# Tuning a minibinder against a bacterial response regulator

A leucine sits in the middle of this site on a response regulator transcription factor from Bacilli. Its backbone pairs with the binder's first strand, while its side chain meets both that strand and the binder's helix. Every structure and binding outcome here is a computational estimate, and none has been measured.

Target sequence: MCSVKTIILTTFANKNYFQTAVGAHVNGYLLKDIPSDDLIQSIHEVMAGKTIYSPELVSSILGDVDNPLSDKETQILAEIRKGSSTAEIAKELFLSNGTVRNYISSILSKLGAANRIEALNIAEKRKWL

Starting binder, 63 residues: SEETYLAIYIEGEDGKPYQVLYINLDKGKIVDFYFRDDPDDDEEIKEIAKKLLERIREAFEKN

Modelled complex:
């Protein structure tokens, strides 16, 4: 019986696409720009029965497991992504303006961000959002 | 029990993998392959696939 090994080269590091690839039992999930020597080594390892994933994607998966944001904090940040003001967020989520400001402060503290825009960028880069 | 194939896909921002190479390897040597050659493919996909084939062929032919 023949066997098929599968490698995906991706231009875009995305947790959801990575999880889909893992669920499909691909043997390699690598960045497209991987140096040729590393690509060939990965091919040899895959053909030898190993499964090889990009270290950057593995770190992204582990980071999601360590997501410090609560569900409510994620909802707040998603509203910030839409461009909602504090008052609009409060209205949408049935919270007071003060409570929304407290959630934003918590988000900033947890992510080490100086402002809500930086927090949004951090969460999007980590695929927490 | 010796026929092993390697399928290589390219995946972009849409998350849809496109098979670009299908290679039959035996004892570390390329014994057969086929290359996606679809005139309707995006020119960027075609260029990536072409360069990938060159990288793999050169590495397995050992200069």
């Amino acid at each position: 019986m023949c066997s098929v090994k599968t490698i995906i080269l991706t231009t875009f590091a995305n947790k959801n696409y990575f999880q889909t690839a893992v669920g499909a039992h691909v043997n390699g999930y690598l960045l497209k720009d991987i140096p040729s020597d590393d690509l060939i080594q990965s091919i040899h390892e895959v053909m030898a029965g190993k499964t090889i994933y990009s270290p950057e994607l593995v770190s992204s998966i582990l980071g999601d497991v360590d997501n410090p944001l609560s569900d409510k904090e994620t909802q707040i940040l998603a509203e910030i992504r839409k461009g909602s003001s504090t008052a609009e967020i409060a209205k949408e989520l049935f919270l007071s303006n003060g409570t929304v400001r407290n959630y934003i402060s918590s988000i900033l503290s947890k992510l080490g961000a100086a402002n809500r825009i930086e927090a949004l960028n951090i969460a999007e880069k980590r695929k927490w959002l | 029990s010796e026929e092993t194939y390697l399928a290589i896909y390219i995946e972009g921002e849409d998350g849809k993998p496109y098979q670009v190479l299908y290679i039959n390897l035996d004892k570390g040597k390329i014994v057969d392959f086929y290359f996606r050659d679809d005139p309707d493919d995006d020119e960027e996909i075609k260029e990536i696939a072409k360069k990938l084939l060159e990288r793999i062929r050169e590495a397995f032919e050992k200069n």

That leucine is target Leu9. The binder extends the target's sheet along Ser3 to Thr11 and lays its helix against target Ser36, Ile40, Ile43 and His44. Each design is made from, and compared with, the best so far, called the working design.

## I10R and E11Y

Binder Ile10 rests on target Leu9. Binder Glu11 lies against target Ile8, Thr10 and Tyr29, hydrogen bonding to the latter two. With both replaced, the design ranks far lower and has no reliable predicted pose. A charge beside leucine or a bulky ring at position 11 could be responsible, but the pair cannot tell us which.

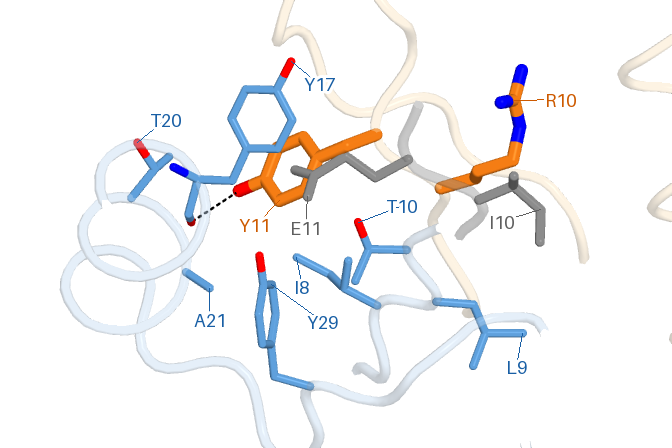
I10R and E11Y near target Ile8, Leu9, Thr10 and Tyr29, with old side chains gray, new ones orange and target residues blue. Dashes in these pictures mark polar contacts in a single prediction; the discussion ignores those that don't recur across predictions.

## P17N

Pro17, in a binder loop, only grazes target Ile8. The predicted effect of asparagine is neutral, so proline stays. Asn17 is just as peripheral. Elsewhere, binder Tyr22 gains contact with target Val4 and binder Glu11 loses its backbone bonding to target Thr11, changes that may be minor or may cancel.

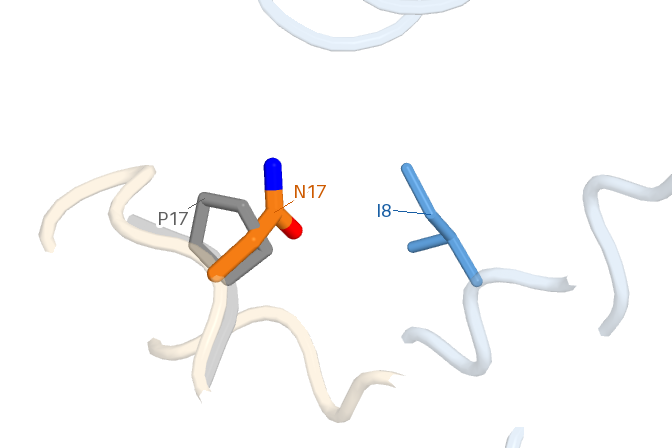
P17N beside target Ile8.

## A7D and E11Q

Binder Ala7 pairs through its backbone with target Lys5 and Ile7, while Glu11 bonds to target Thr10 and Tyr29. This design ranks about the same and is not carried forward. Asp7 preserves the pairing, and Gln11 keeps the glutamate's contacts while also reaching target Tyr17. Either both mutations matter little or one offsets the other.

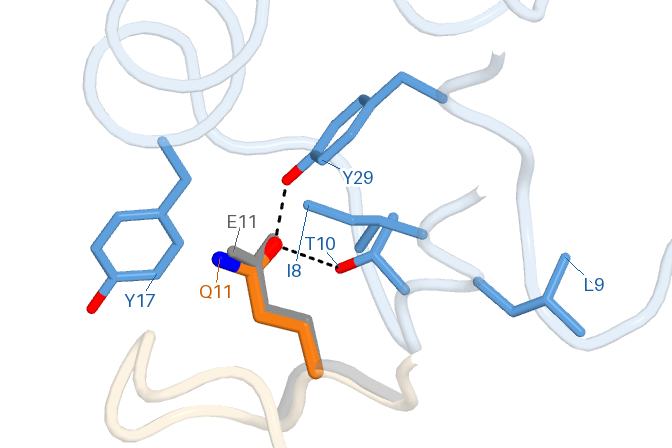
E11Q among target Ile8, Thr10, Tyr17 and Tyr29.

## Y9E

Binder Tyr9 lies across target Thr6 and Ile8, its backbone paired with Ile7 and Leu9. Glutamate has a negative predicted effect, and the binder can no longer be placed with confidence. The ring probably covers this face of the sheet in a way a charged side chain cannot.

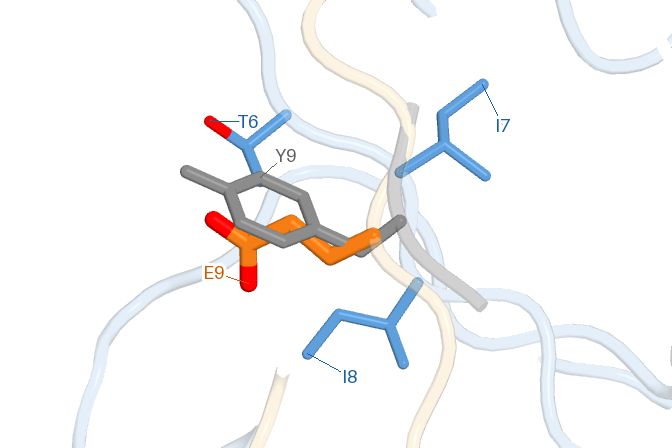
Y9E opposite target Thr6, Ile7 and Ile8.

## A59V

On the binder helix, Ala59 touches target Ile40. The valine design ranks lower. Val59 still meets Ile40, but binder Ile10 loses contact with target Leu9. A branched side chain may shift the fit between the helices, and valine is also a poorer helix former than alanine.

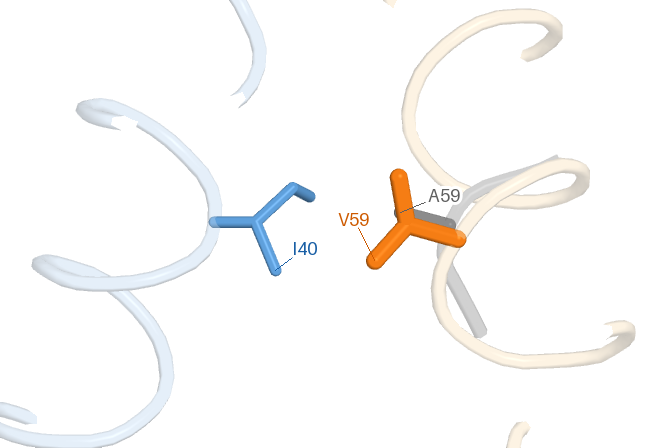
A59V next to target Ile40.

## Y5H and I10D

Binder Tyr5 covers target Cys2 and Val4, and Ile10 meets target Leu9 farther along the strand. Together the mutations have a negative predicted effect, leaving no dependable model of the complex. Aspartate suits neither a strand nor a leucine neighbor, though the histidine may share the blame.

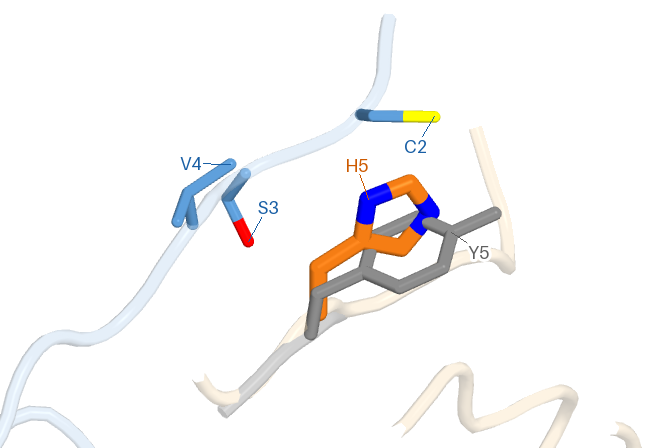
Y5H alongside target Cys2, Ser3 and Val4.

## E11K

This mutation reverses the charge of binder Glu11, the hydrogen-bond partner of target Thr10 and Tyr29. The predicted effect is strongly negative, and no convincing pose emerges. Lysine's side chain is longer and cannot accept a hydrogen bond, which plausibly makes it a poor match for those hydroxyls.

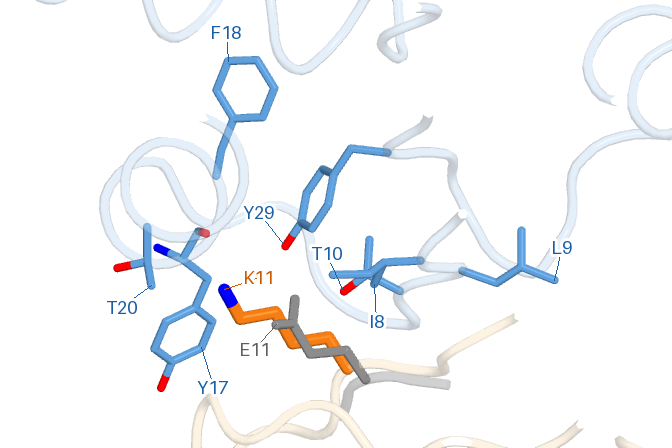
E11K, with the variant laid onto the earlier design's pose, near target Ile8, Thr10, Tyr17 and Tyr29.

## I10A

Here binder Ile10, which leans on target Leu9, is trimmed to a methyl group. The design ranks far lower, and its placement becomes uncertain. No charge is introduced, so the likely cause is lost hydrophobic bulk or lost support for the strand. Either could also have contributed in the designs with Arg10 and Asp10.

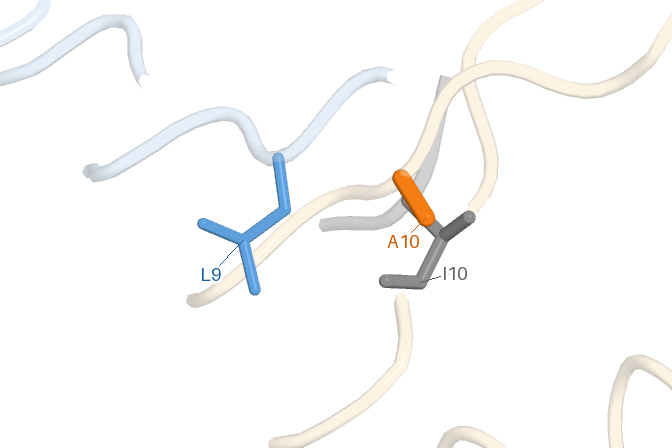
I10A beside target Leu9.

## E11S and I48H

Binder Glu11 spans target Ile8, Thr10 and Tyr29, while Ile48 on the binder helix touches target Lys32. This pair ranks lower. His48 keeps the Lys32 contact and adds a hydrogen bond, and binder Asp14 gains a backbone bond to target Tyr17. Ser11, however, retains only its backbone pairing with target Leu9, and binder Ile10 comes away from that leucine. Serine looks too short, although its effect is not isolated.

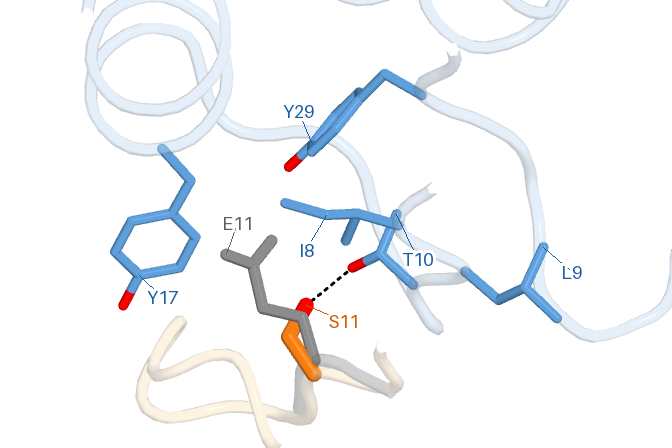
E11S with target Ile8, Leu9, Thr10 and Tyr29.

## E11Q

Binder Glu11, bonded to target Thr10 and Tyr29, now becomes glutamine with Ala7 left in place. The predicted effect is positive, and this becomes the working design. Gln11 adds contact with target Tyr17 and keeps the Tyr29 bond, despite losing some hydrogen bonding to Thr10 and Thr11. A neutral amide of the same reach may be easier to bury among these rings. The comparison also suggests that A7D cancelled this benefit earlier.

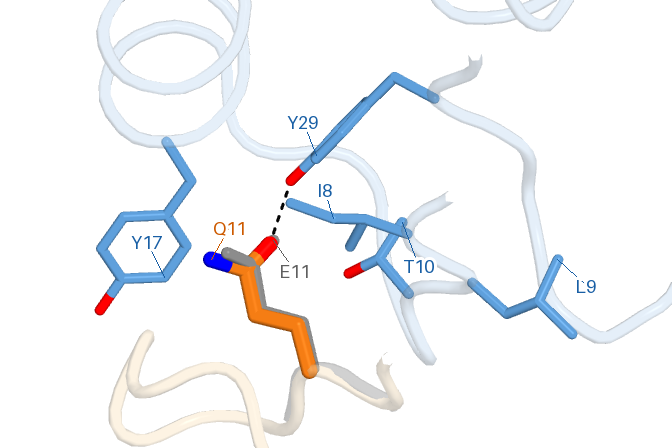
E11Q surrounded by target Ile8, Thr10, Tyr17 and Tyr29.

## E2H and E3Y

Near the binder's amino terminus, Glu2 brushes target Met1 and Glu3 pairs with the backbone of target Ser3. The ranking is essentially unchanged, so neither mutation is kept. His2 now rests on Met1, and Tyr3 adds backbone pairing with it. Contacts between chain ends may be too mobile to contribute much.

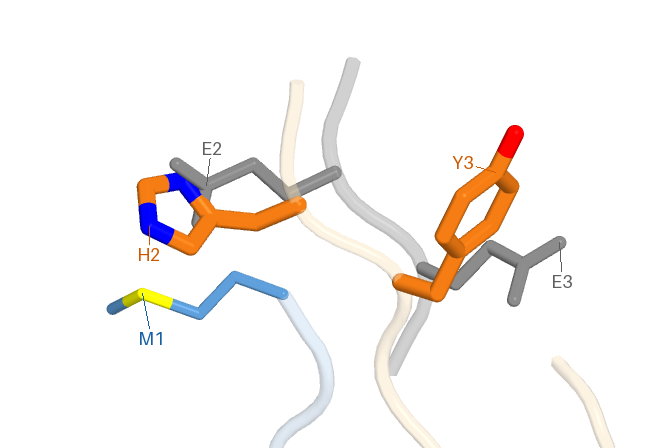
E2H and E3Y around target Met1.

## G15L and E44T

Binder Gly15 sits in a loop at the fringe of target Tyr17, and Glu44 on the binder helix has no consistent target partner. The resulting design ranks lower. Leu15 reaches Tyr17, but binder Gln11 and Glu13 lose their contacts with that residue, and binder Ile48 leaves target Lys32. Leucine may displace better interactions or restrict a loop that needs glycine, though E44T cannot be excluded.

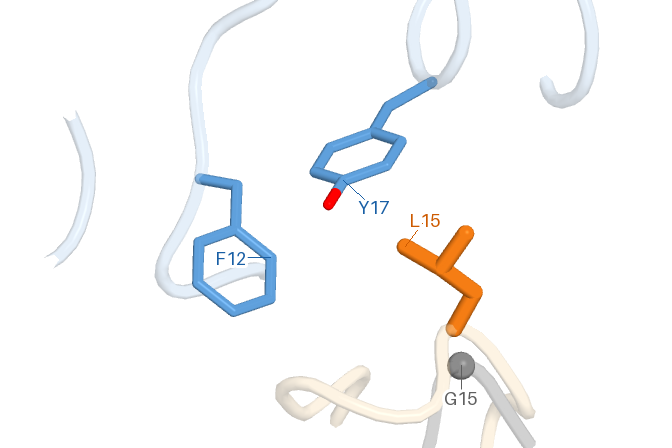
G15L near target Phe12 and Tyr17, with the old binder laid onto the new pose.

## E3D and Y9L

Binder Glu3 offers only its backbone to target Ser3, whereas Tyr9 sets its ring on target Thr6 and Ile8. The predicted effect is negative. Backbone pairing survives at both positions, but Leu9 loses the ring's contacts. Taken with Y9E, this suggests that the tyrosine's broad surface matters, although E3D is not tested separately.

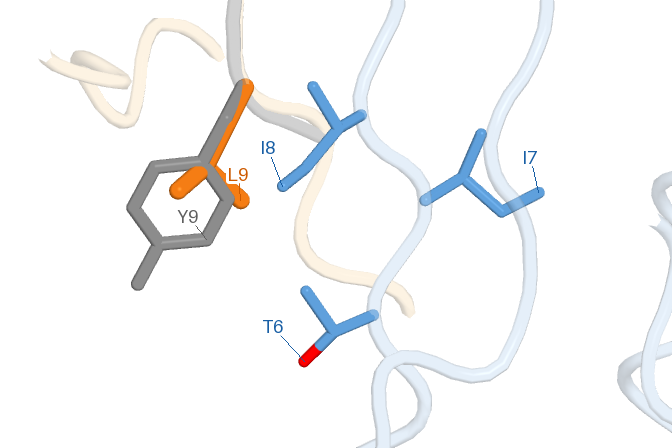
Y9L across from target Thr6, Ile7 and Ile8.

## G12T

Just past the binder's first strand, Gly12 makes only glancing contact with target Thr11, Phe12 and Tyr17. Threonine ranks higher and joins Gln11 in the working design. Thr12 settles against target Thr11, and binder Pro17 now rests on target Ile8. The small branched side chain probably fills unused space and may steady the loop.

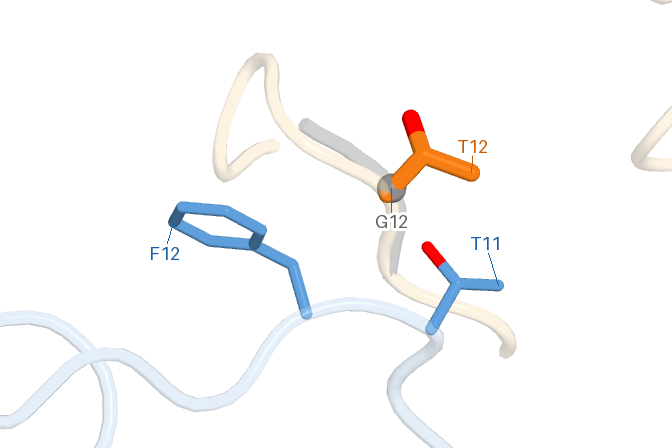
G12T beside target Thr11 and Phe12.

## Y5V

Binder Tyr5 contacts both Cys2 and Val4 of the target. With valine there, the predicted effect is negative. Val5 keeps the backbone pairing and the Cys2 contact but no longer reaches Val4. Since valine generally suits strands, leaving target Val4 uncovered is the likelier explanation.

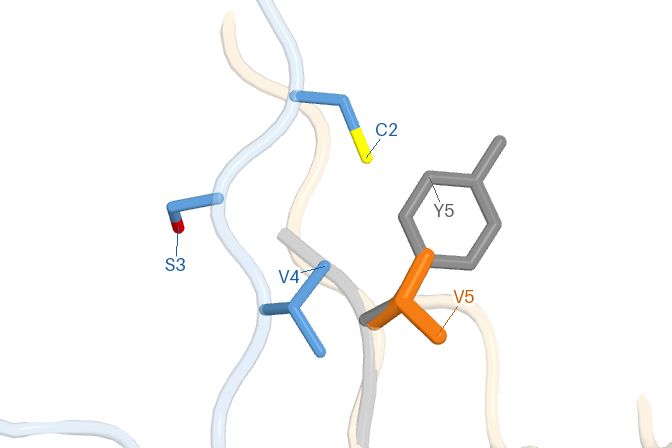
Y5V opposite target Cys2, Ser3 and Val4.

## Y5W and R55D

Binder Tyr5 lies on target Cys2 and Val4. On the binder helix, Arg55 touches target Ser36 and hydrogen bonds to it and to the backbone of Ile34. This design ranks higher, and both mutations enter the working design.

Trp5 keeps the backbone pairing but loses the tyrosine's side-chain contacts, while binder Tyr22 takes over at target Val4. Asp55 bonds to target Ser36, and binder Lys51 now does too. That rearrangement may help, but the contacts do not clearly explain the gain, and neither mutation can be credited alone.

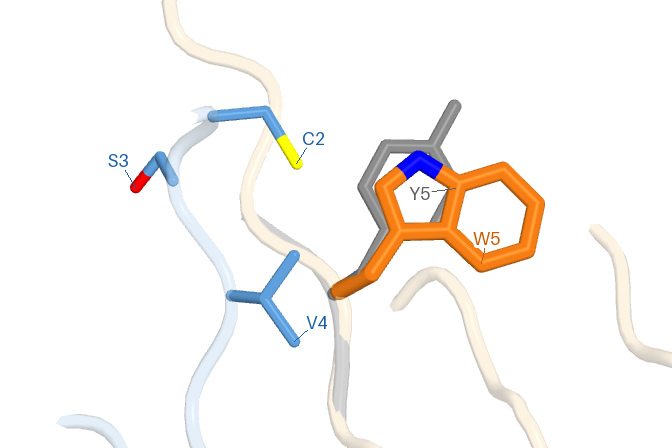
Y5W next to target Cys2, Ser3 and Val4.

## I10L

In the working design, binder Ile10 now only skims target Leu9. Its isomer leucine ranks lower, so isoleucine stays. Leu10 makes fuller contact with Leu9, yet binder Lys51 loses its bond to target Ser36. Isoleucine's value may therefore lie more in its beta-branched shape, which supports the strand, than in direct contact.

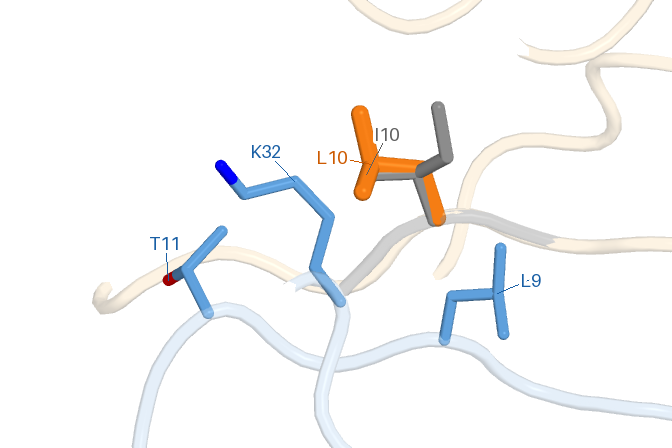
I10L near target Leu9, Thr11 and Lys32.

## The best design: Y5W, E11Q, G12T and R55D

With these mutations the binder ranks far higher than the starting design, and its interface is predicted with confidence.

Final sequence: SEETWLAIYIQTEDGKPYQVLYINLDKGKIVDFYFRDDPDDDEEIKEIAKKLLEDIREAFEKN

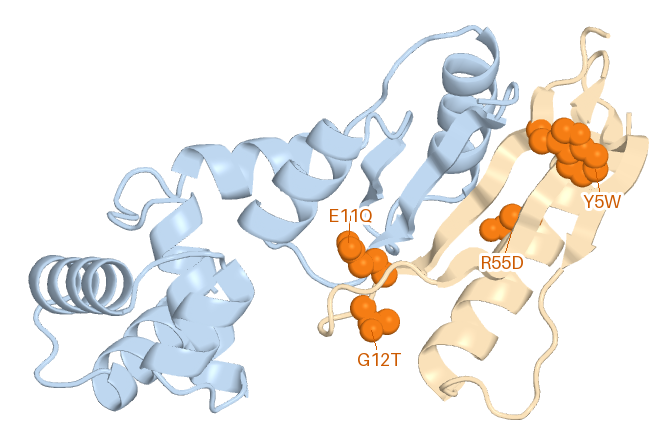
The whole final complex, with the target pale blue, the binder pale orange and the side chains of Y5W, E11Q, G12T and R55D as orange spheres.

## What this target wants from a binder

The predictions favor a strand paired along target Ser3 to Thr11, with particular side chains at binder positions 9 to 12. These are tyrosine at 9 over target Thr6 and Ile8, isoleucine at 10, glutamine at 11 reaching target Tyr17 and Tyr29, and threonine at 12 against target Thr11. At position 5, the higher-ranking designs carry a large aromatic residue.

The modelled interface also rests on hydrophobic contacts that these mutations leave untested. Binder Ile8 and Leu52 meet target Leu9, while binder Leu6, Leu25, Ile56 and Phe60 cover the patch formed by target Ile40, Ile43 and Met47. Alanine is preferred to valine at binder position 59, and polar side chains at 51 and 55 bond to target Ser36.

The predictions argue against lysine at binder position 11, glutamate at 9, and shrinking or reshaping Ile10. Paired mutations also cast doubt on serine or tyrosine at 11, leucine at 9 or 15, and aspartate at 7. An added contact is not enough by itself, since several designs gain one and still rank lower.